Biochemist: The target is the glucose-specific phosphotransferase enzyme IIA component from Bacillota, and the binder is a 70-residue minibinder.

Target sequence: MLKKLFGKKQVEPETLVAPMNGTAVAIEEVPDPTFGEKMIGDGLAIQPTEGKVVAPIGGKVVQVFPTKHAFGIETENGAELLVHIGLETVAMNGEGFTAHVQEGDKVKAGDMLIEFDLELVKEKASNTITPIVVTNHDQFTIEKIAEGTVVANESPFLKLTKK

Starting binder sequence: RRRRLRALRLIRRARDPDGRMNTFTVYQLEPGERLKHILRRLPDGRERFYEAQLRSEAELDAFIEEIARR

The predicted pose of the binder on its target:
């Protein structure tokens, strides 16, 4: 007699790749408490070594900030991703940031989204550390895959399973 | 003394262009903090994030009204 192993259908998990080259660190290491204490969401951060940001997974660009230092992607399963380049970078008023996408665009993993001047961010912002969080994290199980050095569009980063 | 997130949370509500109420959770760590982190809960449960340096409650309220129209 066959039995159902899980009782209910599950949506297939979504695996993000790293959106930047750098070093993956725990979100708790982000010195801004709104990120580090998970007030905004849960995920990981990257300390970047290059000023290129690619899509970590396919989805829809739901926000590109006017200052282009942060953007949001909605995944196919409804995860709301936020990538926030550096800390307090809104105060740079867009200097050093170039967006290659706009709100409403559909993207796939590896598509170029933002280029930024890493040296300028080091000079003018409080930190280059880049939180990558799921803002609706209460709706997902988040597996934090990445540790240490990550390569954009190659290194597995987060695995999201809809609850 | 430990600060609690709830003590530093502000809730605002504003109508979108379709007339539907949206809820905005505003995070600040200290009274008078200019940097605001704002999570918008859309009527369908989706979330959007906003960030601004705002000098007063009046500027916050104007910003909330402005982003609600987006």
């Amino acid at each position: 007699m066959l039995k159902k192993l899980f009782g209910k259908k599950q949506v297939e998990p979504e695996t993000l790749v790293a959106p930047m080259n750098g070093t993956a660190v725990a979100i708790e290491e982000v010195p801004d408490p709104t990120f580090g204490e998970k007030m905004i969401g849960d995920g990981l951060a990257i300390q970047p070594t290059e000023g290129k940001v690619v899509a970590p997974i396919g989805g829809k660009v739901v926000q590109v900030f006017p200052t282009k230092h942060a953007f949001g992607i909605e995944t196919e399963n409804g995860a709301e991703l936020l990538v926030h380049i550096g800390l307090e970078t809104v105060a740079m008023n867009g200097e050093g940031f170039t967006a290659h996408v706009q709100e409403g665009d559909k993207v796939k993993a590896g598509d170029m989204l933002i280029e930024f001047d890493l040296e300028l961010v080091k000079e003018k912002a409080s930190n280059t550390i880049t939180p990558i969080v799921v803002t609706n994290h209460d709706q997902f199980t988040i597996e934090k895959i990445a540790e240490g050095t990550v390569v954009a569009n190659e290194s597995p980063f987060l695995k999201l399973t809809k609850k | 003394r430990r600060r609690r997130l709830r003590a530093l949370r502000l809730i605002r509500r504003a109508r979108d262009p379709d007339g539907r109420m949206n809820t905005f959770t505003v995070y600040q760590l200290e009274p008078g903090e200019r940097l605001k982190h704002i999570l918008r809960r859309l009527p369908d449960g989706r979330e959007r994030f906003y960030e601004a340096q705002l000098r007063s409650e009046a500027e916050l309220d104007a910003f909330i009204e402005e982003i609600a129209r987006r």

What is the site like?

Structural biologist: The target offers a hydrophobic patch of Phe35, Ile40, Phe65 and Leu82, along with His69, His84 and several acidic residues. The binder meets it mainly through its second, third and fourth strands. All the structures and shifts in binding we discuss are computed, with no measurement behind them.

Biochemist: What happens with Phe49Asp and Glu51His, in the binder's fourth strand?

Structural biologist: That mutant comes out far behind the starting design, our reference, in the prediction. Phe49 lies against the target's Ile40, Phe65 and Leu82, while Glu51 hydrogen-bonds to its His69 and His84. The mutant cannot be placed reliably. A charge in the hydrophobic patch and the loss of the histidines' partner could both contribute.

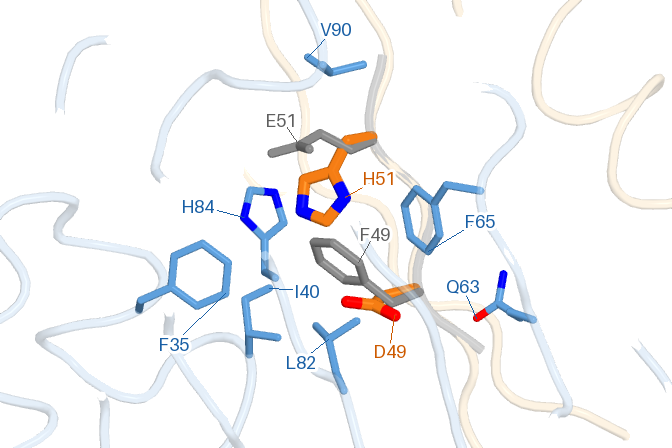
Phe49Asp and Glu51His overlaid on the reference pose, with old side chains gray, new ones orange and target residues, including Ile40, Phe65 and His84, blue. The close-ups each come from a single predicted structure, whose polar contacts are dashed; the text counts only contacts that most of the models share.

Biochemist: And Glu47Arg, on the same strand?

Structural biologist: It is a better predicted binder and becomes the reference. Glu47 hydrogen-bonds to target Thr135 and touches Asn136. Arginine contacts both, bonds to the Thr135 backbone and adds a salt bridge with target Asp138, an acid that probably favors it over glutamate.

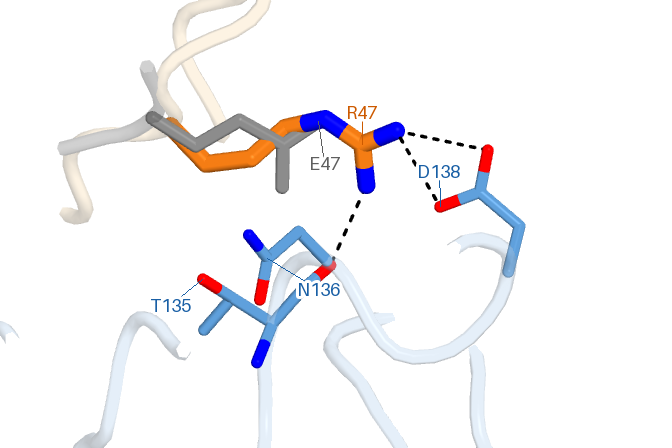
Glu47Arg beside target Thr135, Asn136 and Asp138.

Biochemist: How about Leu29His, in a loop, with Arg48Asn in the fourth strand?

Structural biologist: The prediction puts that pair behind. His29 keeps leucine's contact with target Pro33 and adds a hydrogen bond to Asp32. Asn48 still touches target Gln63 but loses arginine's contact with Val62 and salt bridge to Glu80, which may outweigh that gain.

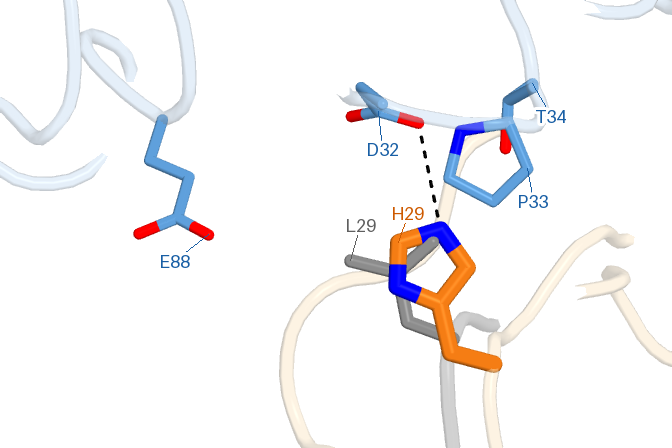
Leu29His near target Asp32, Pro33, Thr34 and Glu88.

Biochemist: What of Tyr50Leu and Gln53Tyr, further along the fourth strand?

Structural biologist: They make a much poorer predicted binder, with no dependable pose. In the reference, Tyr50 only grazes target Gln63 and Phe65, and Gln53 rests on target Ala91. Such modest contacts do not explain so large a drop.

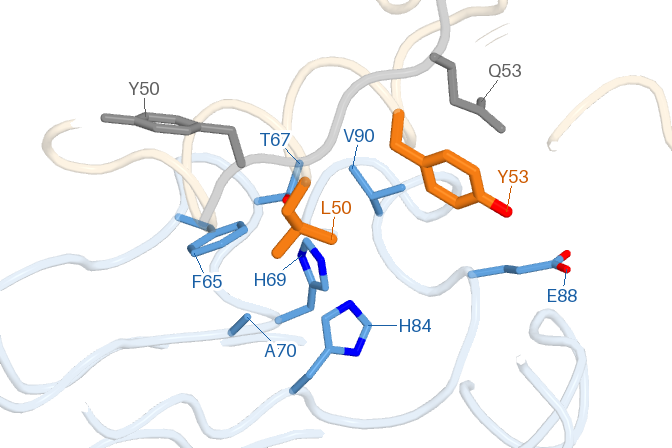
Tyr50Leu and Gln53Tyr laid onto the reference pose, near target Phe65, His69 and Val90.

Biochemist: Suppose we combine Tyr27Leu, in the second strand, with Arg46Asn in the fourth?

Structural biologist: The mutant falls far behind in the prediction, and its placement is uncertain. Tyr27 lies against target Thr34, Met39 and Ile40 and hydrogen-bonds to the Met39 backbone, while Arg46 pairs with target Glu74. Leucine lacks the hydroxyl and asparagine the charge, so either change could be responsible.

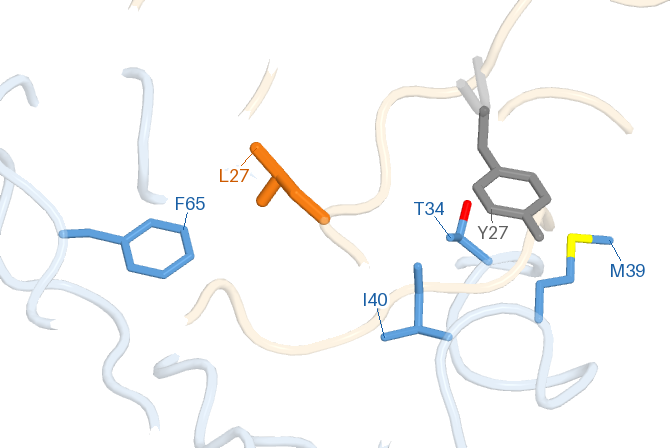
Tyr27Leu superimposed on the reference pose, with target Thr34, Met39 and Ile40.

Biochemist: What do Arg47Thr and Phe49Tyr do together?

Structural biologist: They come out ahead in the prediction, and both enter the reference. Thr47 hydrogen-bonds to target Thr135 and the Asn136 backbone. Tyr49 keeps phenylalanine's hydrophobic contacts and backbone bond to target Gln63, and also reaches His84. The binder's Arg41 takes over the salt bridge to target Asp138, which may make Arg47 dispensable. Binder Gly45 and Arg48 gain links to target Gln139 and Glu74 respectively, while binder Leu35 leaves target Glu88. Neither change can be credited alone.

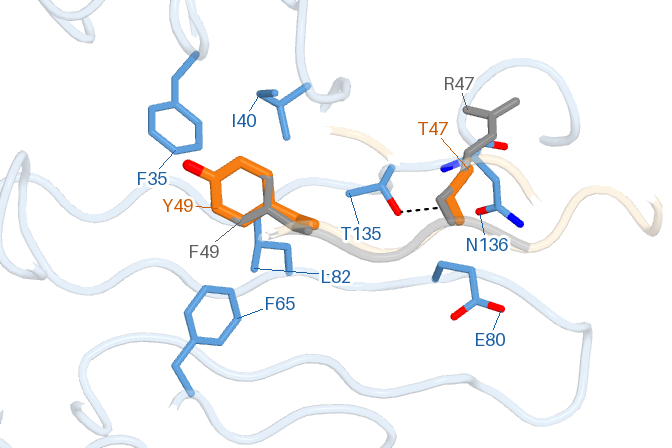
Arg47Thr and Phe49Tyr among target Ile40, Phe65, Leu82, Thr135 and Asn136.

Biochemist: And Leu39Pro, in the third strand, with Glu51Lys?

Structural biologist: This is a far poorer predicted binder, without a trustworthy pose. In the reference, Leu39 touches target Thr135 and Glu51 bonds to target His69 and His84. Proline tends to disrupt strands, and lysine cannot accept hydrogen bonds as a carboxylate does, so both are plausible causes.

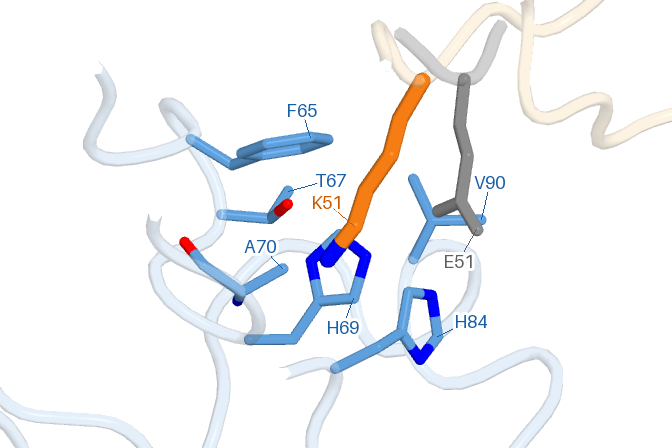
Glu51Lys overlaid on the reference pose, beside target His69, His84 and Val90.

Biochemist: How does Thr47His with Arg48Val fare?

Structural biologist: It ends up far behind in the prediction. His47 hydrogen-bonds to target Glu80 instead of Thr135. Val48 only brushes target Gln63, giving up Val62 and the salt bridges to Glu74 and Glu80. The links to target Asp138 and Gln139 also disappear, suggesting that the wider polar network is disturbed.

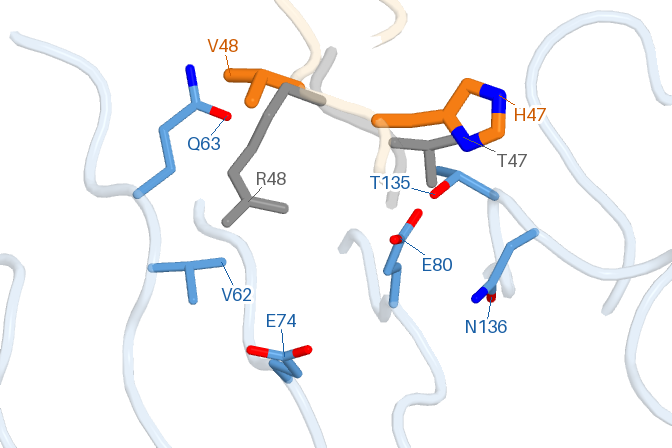
Thr47His and Arg48Val with target Gln63, Glu74, Glu80 and Thr135.

Biochemist: What about His37Ser, in the third strand, plus Tyr49Trp?

Structural biologist: That gives a much poorer predicted binder. His37 touches target Thr34, whereas serine finds no lasting partner. Trp49 stays on the hydrophobic patch but loses target His84. The binder gains contacts with target Glu80 and Glu88 and loses those with Asp138 and Gln139. The bulkier ring may shift the fit, though its effect cannot be separated from serine's.

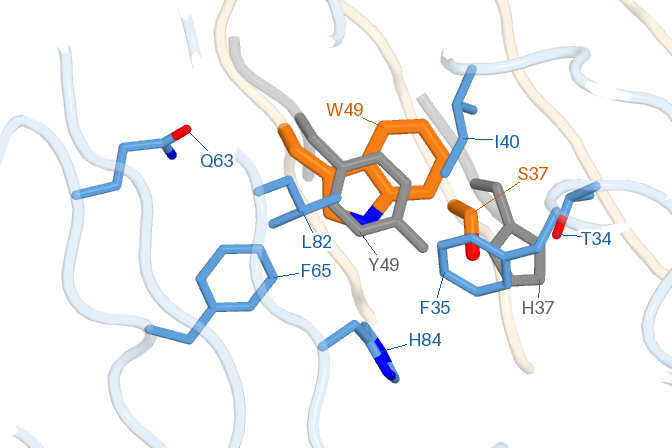
His37Ser and Tyr49Trp near target Thr34, Ile40, Phe65 and His84.

Biochemist: And Gly45Leu with Thr47Tyr, both in the fourth strand?

Structural biologist: The prediction leaves this mutant far behind and gives it no reliable position. In the reference, the Gly45 backbone bonds to target Gln139, and Thr47 to target Thr135 and Asn136. Two bulkier side chains might obstruct that close approach.

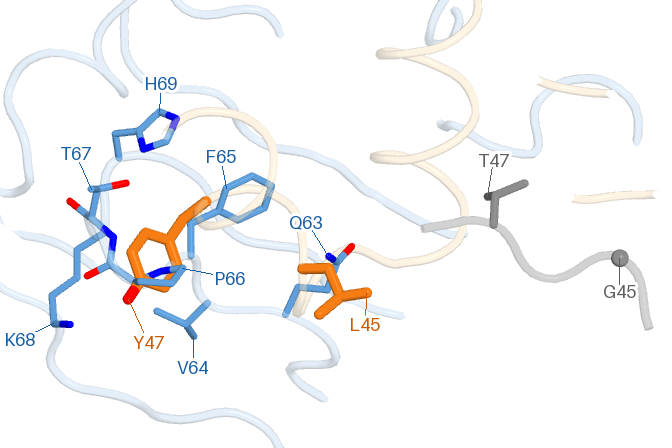
Gly45Leu and Thr47Tyr laid onto the reference pose, with target Gln63, Phe65 and His69.

Biochemist: What comes of Leu29Arg and Glu51Asp?

Structural biologist: Together they make a better predicted binder, which becomes the reference. Arg29 retains the contact with target Pro33 and adds a salt bridge to Glu88. The shorter Asp51 leaves target Phe65 but still hydrogen-bonds to both histidines. Binder Leu35 regains target Glu88, and binder His37 picks up target Asp32 and Phe35, although the salt bridges to target Glu74 and Asp138 are lost. The gain could reflect the new charge pair, the shorter acid or both.

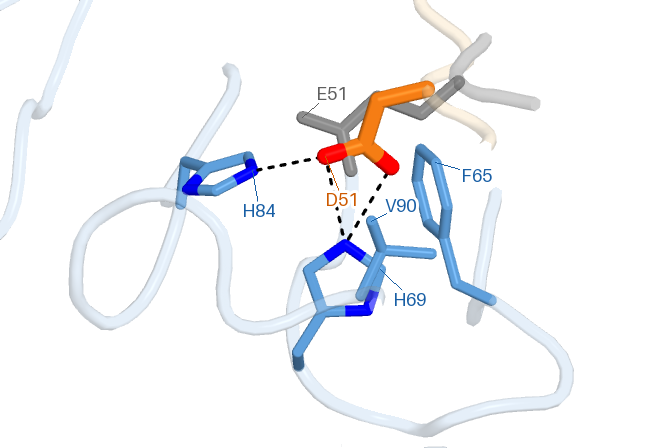
Glu51Asp beside target Phe65, His69, His84 and Val90.

Biochemist: How do Thr47Lys and Asp51Val compare with that?

Structural biologist: They come out behind in the prediction. Lys47 still contacts target Thr135, now bonding to its backbone. Val51 sits against target Phe65 and Val90, but its side chain cannot hydrogen-bond to the histidines, a likely cost. Binder Gln53 also loses target Ala91.

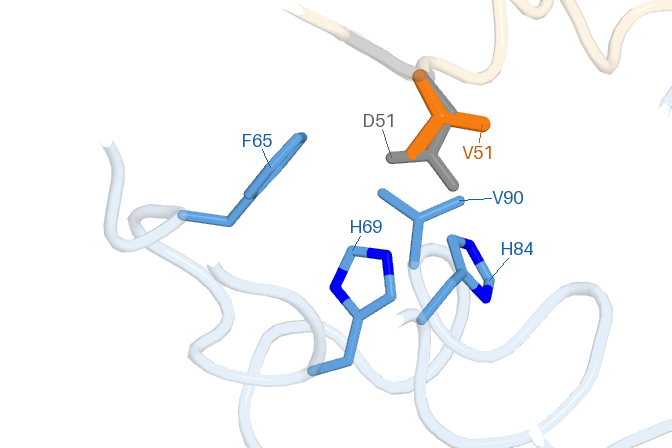
Asp51Val with target Phe65, His69, His84 and Val90.

Biochemist: And Leu42Arg alone, in the third strand?

Structural biologist: It is about level in the prediction, so the reference stays. Neither side chain has a steady partner on the target, which probably explains the tolerance. Elsewhere, binder Leu39 and Arg41 gain target Ile40 and Asp138 respectively, while binder Ala7 loses target Met39.

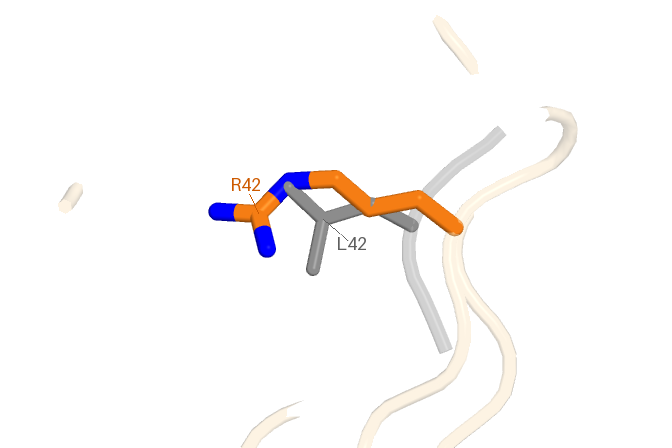
Leu42Arg, with no target residue near enough to draw.

Biochemist: What does Arg48Trp do by itself?

Structural biologist: It yields a poorer predicted binder. Tryptophan keeps the contact with target Gln63 but loses Val62 and the Glu80 salt bridge, and contacts around target Thr135 rearrange. As with asparagine and valine here, a neutral side chain seems unable to replace arginine's reach and charge.

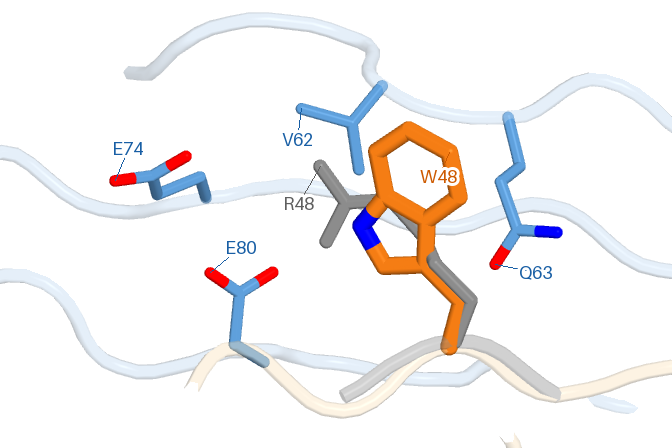
Arg48Trp near target Val62, Gln63, Glu74 and Glu80.

Biochemist: How about Thr47Gln with Tyr49Met?

Structural biologist: That mutant lands far behind in the prediction. Gln47 bonds to the backbone of target Thr135, but neither it nor binder Leu39 nestles against that residue. Met49 keeps target Ile40, Phe65 and Leu82 while losing Phe35 and His84. A flexible chain may cover this patch less well than tyrosine's ring, though both changes could matter.

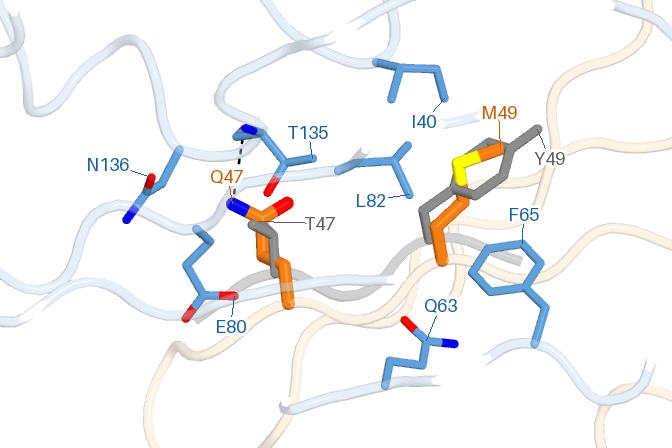
Thr47Gln and Tyr49Met among target Ile40, Phe65, Leu82 and Thr135.

Biochemist: And Ala7Val, in a loop, with Arg46Ala?

Structural biologist: The prediction is roughly unchanged, and neither change is kept. Val7 adds target Pro33 to alanine's contact with Met39, while Ala46 scarcely reaches target Glu80, where arginine rests. The effects may be small or may cancel.

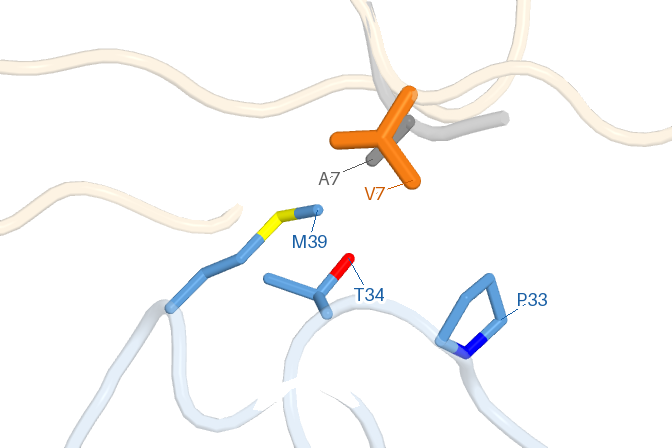
Ala7Val beside target Pro33, Thr34 and Met39.

Biochemist: Which design is best overall?

Structural biologist: The one carrying Leu29Arg, Glu47Thr, Phe49Tyr and Glu51Asp relative to the start. It is a far better predicted binder than the starting design, with a confidently modelled interface.

Final binder sequence: RRRRLRALRLIRRARDPDGRMNTFTVYQREPGERLKHILRRLPDGRTRYYDAQLRSEAELDAFIEEIARR

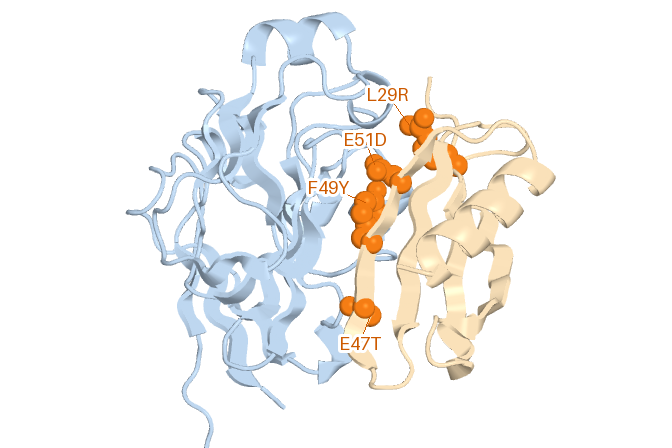
The whole final complex, with the target pale blue, the binder pale orange and side chains that differ from the start as orange spheres.

Biochemist: So what does this target want from a binder?

Structural biologist: The predictions favor an interface built around the binder's fourth strand. It has tyrosine at 49 over the hydrophobic patch, an acid at 51 for target His69 and His84, and arginine at 48 for target Val62 and Glu80. At 47, facing target Thr135, arginine is preferred to glutamate, and threonine does well alongside Tyr49. Around that strand, binder Tyr27, Arg29 and His37 meet target Met39, Glu88 and Thr34 respectively.

The predictions disfavor mutants that remove the charge at 48 or the acid at 51, put aspartate, methionine or tryptophan at 49, add bulk at both 45 and 47, or place proline in the third strand. Most of these lessons come from paired changes, so the clearest individual preferences are for arginine over glutamate at 47 and over tryptophan at 48.